Target, a plasmid stabilization protein from Micrococcales: MPRPLRTTEYTILLANRAAEQGWRDVVATQRNAVAAAWDRLTTDPLTEDLACHALRGELGVVTHSGRQWVRRQFELKRGARIWSTVDEETRTVHVLAVHTHHLNATK

Starting design, a 93-residue helical minibinder: MSFEERIRELKRRLRALAEFAEREGLEERGEAEGNAAPYASLTYLLEVFEGKGSASLSKYISPRMSPAEREAVLDEIAERVENIAEELEELAR

A model of the two together, with the target as the first chain:
Amino acid sequence: MPRPLRTTEYTILLANRAAEQGWRDVVATQRNAVAAAWDRLTTDPLTEDLACHALRGELGVVTHSGRQWVRRQFELKRGARIWSTVDEETRTVHVLAVHTHHLNATK
Amino acid sequence: MSFEERIRELKRRLRALAEFAEREGLEERGEAEGNAAPYASLTYLLEVFEGKGSASLSKYISPRMSPAEREAVLDEIAERVENIAEELEELAR
Repeated sequence: MPRPLRTTEYTILLANRAAEQGWRDVVATQRNAVAAAWDRLTTDPLTEDLACHALRGELGVVTHSGRQWVRRQFELKRGARIWSTVDEETRTVHVLAVHTHHLNATK
Repeated sequence: MSFEERIRELKRRLRALAEFAEREGLEERGEAEGNAAPYASLTYLLEVFEGKGSASLSKYISPRMSPAEREAVLDEIAERVENIAEELEELAR
């Protein structure tokens, strides 16, 4: 159970069962990186840097719950990536997918 | 290799990966297979190195950084580029 959030912080919601499973998988394999991602997404999800940024092109727009959103990526270790949208009105980060690295043997 | 040469090498590498992805139709294949994340990472880094839009190399490397700090930024980018290359090659199979 995560710590209580400050009123200025965003809530993280896992939008579907695939995202829930992917989140569990990355917590099991790279807990510290996920903790850093959680801290970043709850406090400052919209600032752009190498790890956390909006996707470009057609991938940068996604429909979720009948609305269009900017799709963002947070890059974890070993090629794992979190795809999300940020609802500023409800202060919620909707995690739509957690892509786990599966292309090479685990290092 | 000099810092400037490292930047040119990474830019050349990214352009080669973009050409590979176009030749293999990897944007469309990734969308069809639900695995567009490697392509998404490629397009972001291309924007960083081409200096278009809101992402540019100057956002991550400044003249006030020590030589060691600048090299560390390029080390991180280089690692991401090679991970992307591996992911794109797998997507192409």

The site combined a strand surface (target H53, Q73, E75, R81, W83, H99) with loop residues (target E48, D49, L50, L55, R56) and a helix carrying target E58 and L59. All structures and effects here were predicted by a model, and none was tested at the bench. Each variant was compared with its parent, the best design up to that point.

S41E with Y60W was predicted to diminish binding sharply. Binder S41 had hydrogen-bonded to target Q73 and R81, and binder Y60 had rested against target D49 and L50. No reliable pose remained; either larger side chain may have crowded the interface.

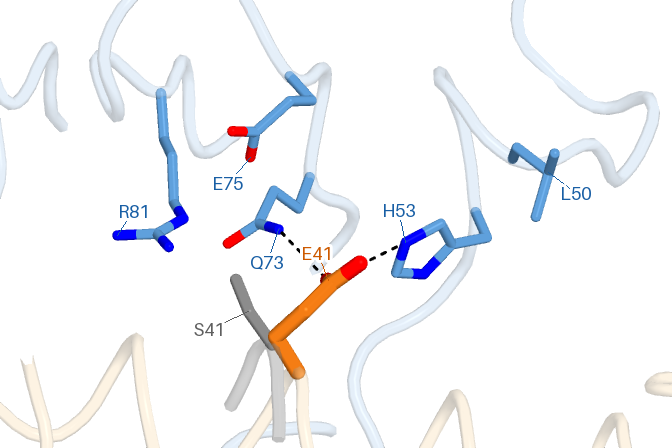
S41E, with the old side chain gray, the new one orange, and target L50, H53, Q73, E75 and R81 blue. These views use one predicted model apiece and draw its polar contacts as dashes; some don't hold up in repeat predictions, and the text doesn't count them.

E27R with S56L improved predicted binding and became the parent. Arginine replaced a like-charge approach to target E58 with a salt bridge, while the leucine only grazed target R56. Binder Y39 also gained contact with target L59. Charge reversal seemed the likelier cause, though it was not isolated.

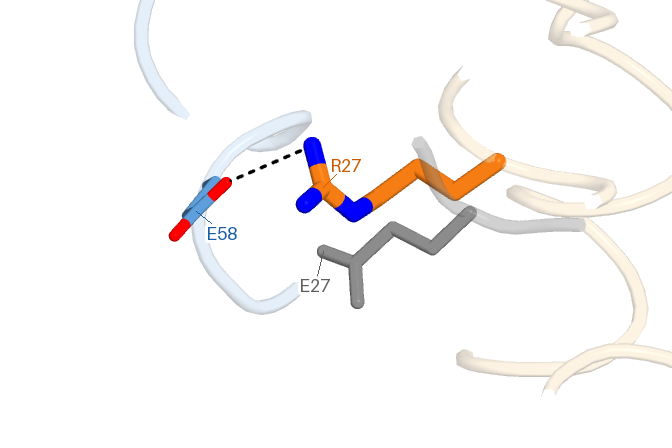
E27R beside target E58.

With E47K and L56I, computed binding fell steeply, and the binder could not be placed reliably. Binder E47 had formed a salt bridge with target R56, which lysine would probably repel, although the isoleucine may also have contributed.

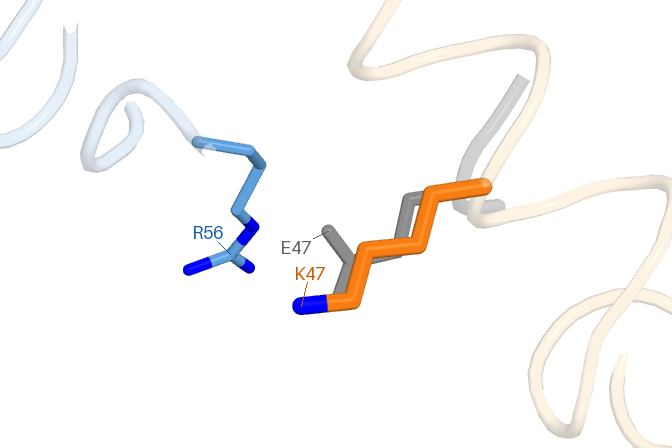
E47K overlaid on the parent's pose, with target R56.

E87Y alone greatly reduced predicted binding. The tyrosine lay against target H101 and L103, but the glutamate's salt bridge to target R81 was gone. Aromatic packing apparently could not replace that charge pair.

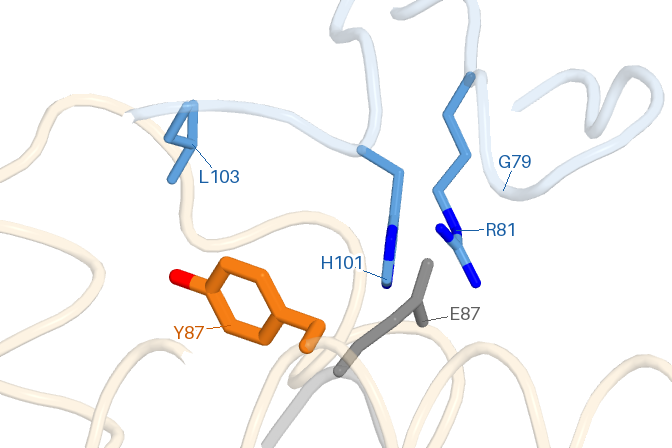
E87Y with target G79, R81, H101 and L103.

E47D was predicted to boost binding and was kept. Aspartate preserved both the packing and the salt bridge with target R56, and binder K59 gained a hydrogen bond to the backbone of target E48. The shorter acid may have let the binder settle better against this loop.

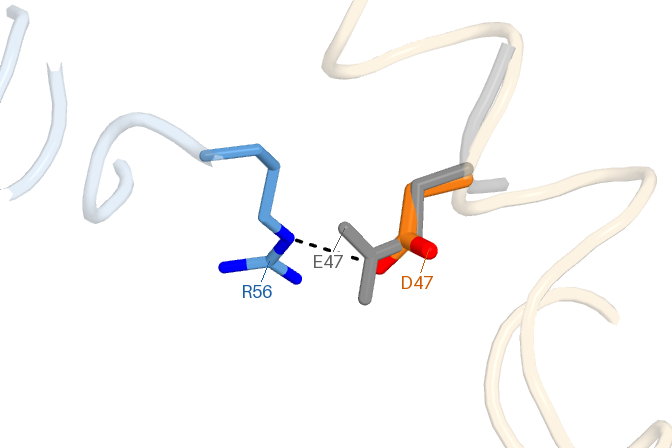
E47D beside target R56.

A40N with I84W sent computed binding far down. Binder A40 had sat against target L55; asparagine also reached target R56 and L59. Tryptophan engaged target E75, where isoleucine had only brushed target R81. However, the binder shifted, losing its salt bridge to target E58 and the packing of its A37 against target W83 and H99. The added bulk probably did not fit the original arrangement.

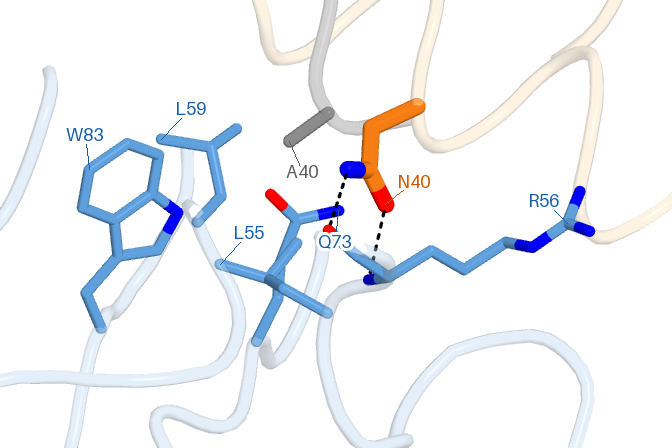
A40N among target L55, R56, L59, Q73 and W83.

Predicted binding was also much reduced by E87H with L91D. Histidine touched target G79 and H101, and the previously unengaged binder position 91 hydrogen-bonded to target H101. As with E87Y, the bridge to target R81 disappeared, suggesting a shared cause.

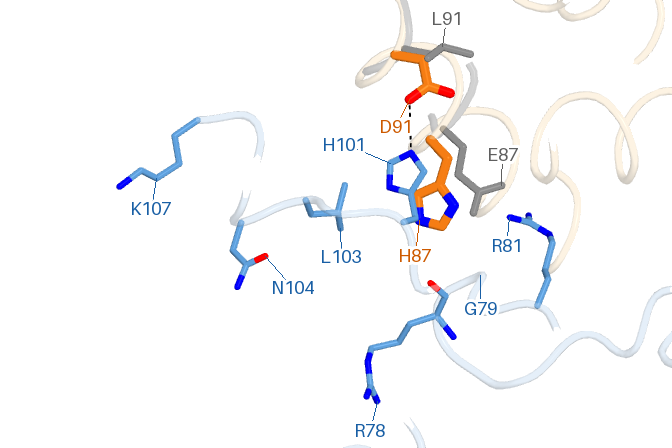
E87H and L91D with target R78, G79, R81, H101, L103, N104 and K107.

Y44Q with E90K caused a large drop in computed binding and left no dependable pose. Binder Y44 had packed against target E48, H53 and R56, while binder E90 had hydrogen-bonded to target H101. Losing the ring, reversing the charge, or both could have been responsible.

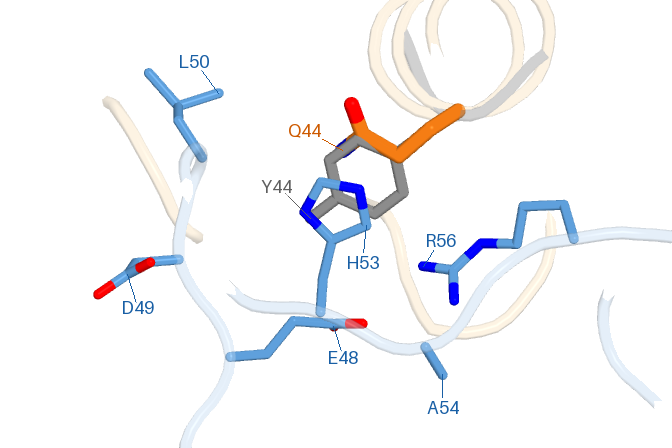
Y44Q overlaid on the parent's pose, with target E48, D49, L50, H53, A54 and R56.

K59H reduced predicted binding, though less drastically. Lysine had touched target E48 and hydrogen-bonded to its backbone. Histidine made no lasting contact, presumably for lack of reach.

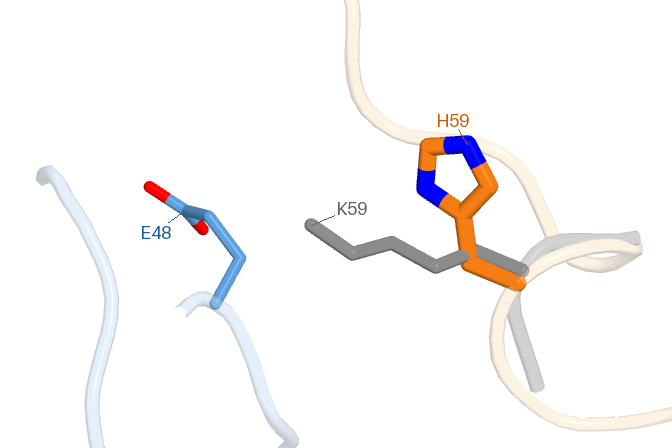
K59H beside target E48.

R80M was predicted to diminish binding greatly. Arginine had leaned on target L50 and paired with target E75. Methionine, long but uncharged, lost the salt bridge and hardly met that leucine, so both roles probably mattered.

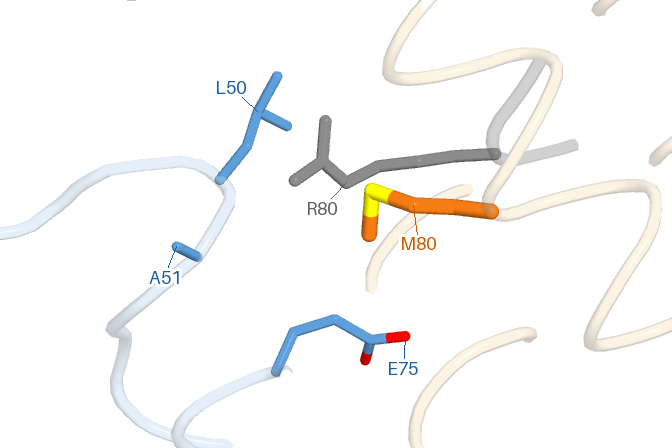
R80M with target L50, A51 and E75.

For I77W with E90K, computed binding dropped sharply, and no convincing complex emerged. Binder I77 had contacted target L50, where tryptophan may have been too large. But E90K, which altered a hydrogen-bond partner of target H101, had also accompanied an earlier loss of pose, so blame remained uncertain.

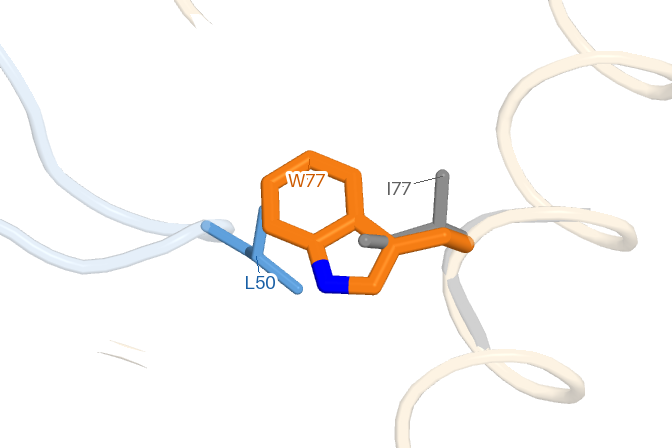
I77W overlaid on the parent's pose, with target L50.

S41T with Y60N left predicted binding much reduced. Threonine retained serine's hydrogen bonds to target Q73 and R81. Asparagine still touched target L50 but lost tyrosine's bonds to the backbone of target D49 and L50, and binder R80 lost its bridge to target E75. This pointed toward Y60N without clearing S41T.

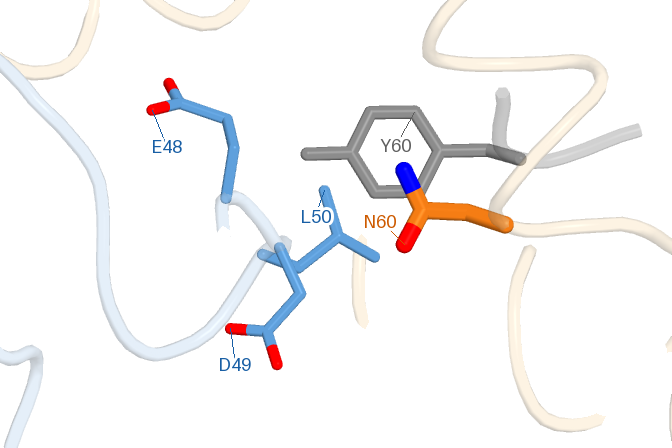
Y60N with target E48, D49 and L50.

Y44I alone lowered computed binding greatly. Isoleucine kept contact with target H53 and reached target Q73, but gave up target E48 and R56. A short, branched side chain seemingly could not span the surface that a flat ring had covered.

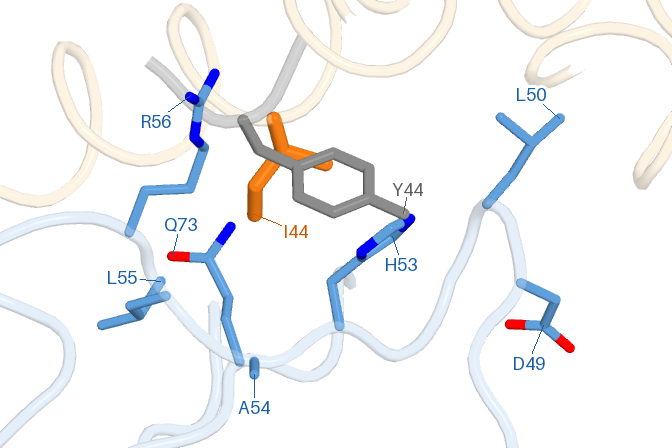
Y44I among target D49, L50, H53, A54, L55, R56 and Q73.

With Y44F and S54G, computed binding went up, and both were carried forward. Phenylalanine held on to target H53 and R56 while trading target E48 for L50. Binder Y60 gained a hydrogen bond to target E48, as did binder S41 to target E75. The ring thus seemed more important than its hydroxyl. Binder loop position 54 made no stable target contact before or after, but glycine could have helped indirectly.

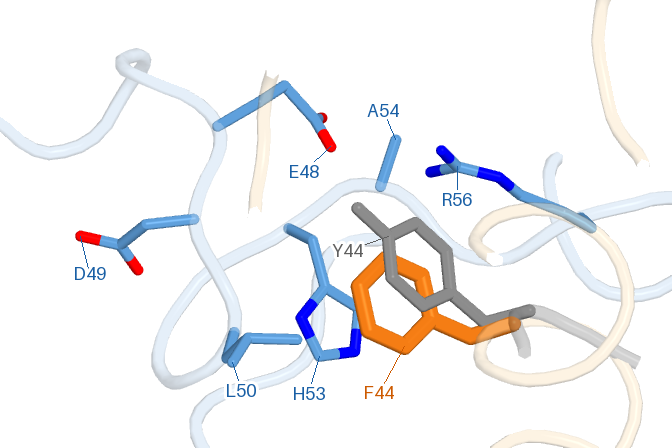
Y44F among target E48, D49, L50, H53, A54 and R56.

A40E with Y60R was predicted to diminish binding severely. Glutamate kept alanine's contact with target L55 and added target L59 and the backbone of target R56. Arginine retained only target L50 from tyrosine's broad network, and binder S41 lost its bond to target Q73. Either crowding or the missing tyrosine could have explained it.

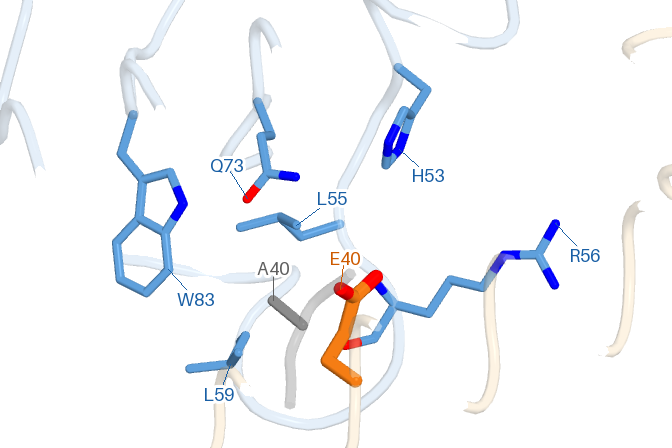
A40E among target H53, L55, R56, L59, Q73 and W83.

R27P with A40R cut predicted binding heavily, leaving no trustworthy pose. Proline removed the charge partner of target E58 and may have distorted the binder's helix, while arginine probably overfilled the space beside target L55.

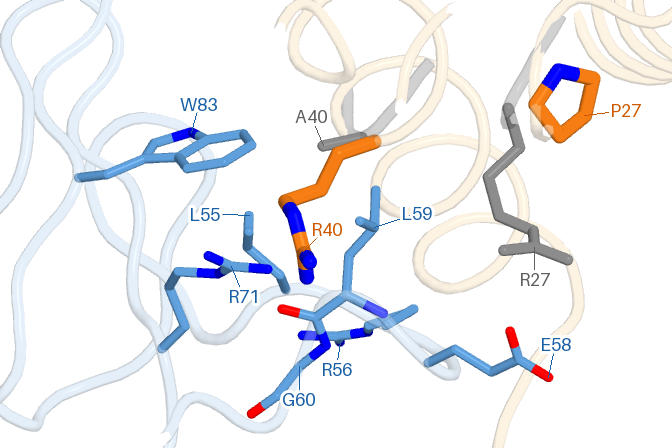
A40R and R27P overlaid on the parent's pose, with target L55, R56, E58, L59, G60, R71 and W83.

The best design carried E27R, Y44F, E47D, S54G and S56L, and its predicted binding was far better than that of the start: MSFEERIRELKRRLRALAEFAEREGLRERGEAEGNAAPYASLTFLLDVFEGKGGALLSKYISPRMSPAEREAVLDEIAERVENIAEELEELAR

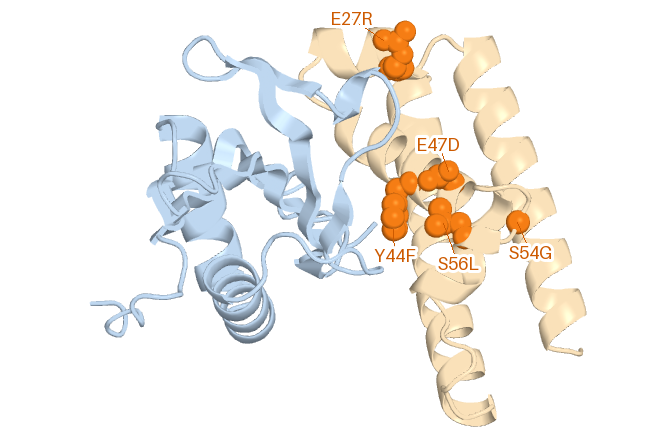
The final complex, with the target pale blue, the binder pale orange, and side chains changed from the start as orange spheres.

Overall, the predictions favored matched charges: binder R27 opposite target E58, binder D47 (in preference to glutamate) opposite target R56, binder R80 opposite target E75, and binder E87 opposite target R81. They also favored an aromatic ring at binder 44 against target H53 and R56, and lysine over histidine at binder 59.

Less certainly, since the evidence came from paired substitutions, they favored binder Y60 and I77 around target L50, a small alanine at binder 40 beside target L55, and serine at binder 41 bonding to target Q73, E75 and R81. The things to avoid were like charges facing each other, extra bulk at binder 40 and 41, proline within a helix, and new contacts bought at the cost of an existing salt bridge.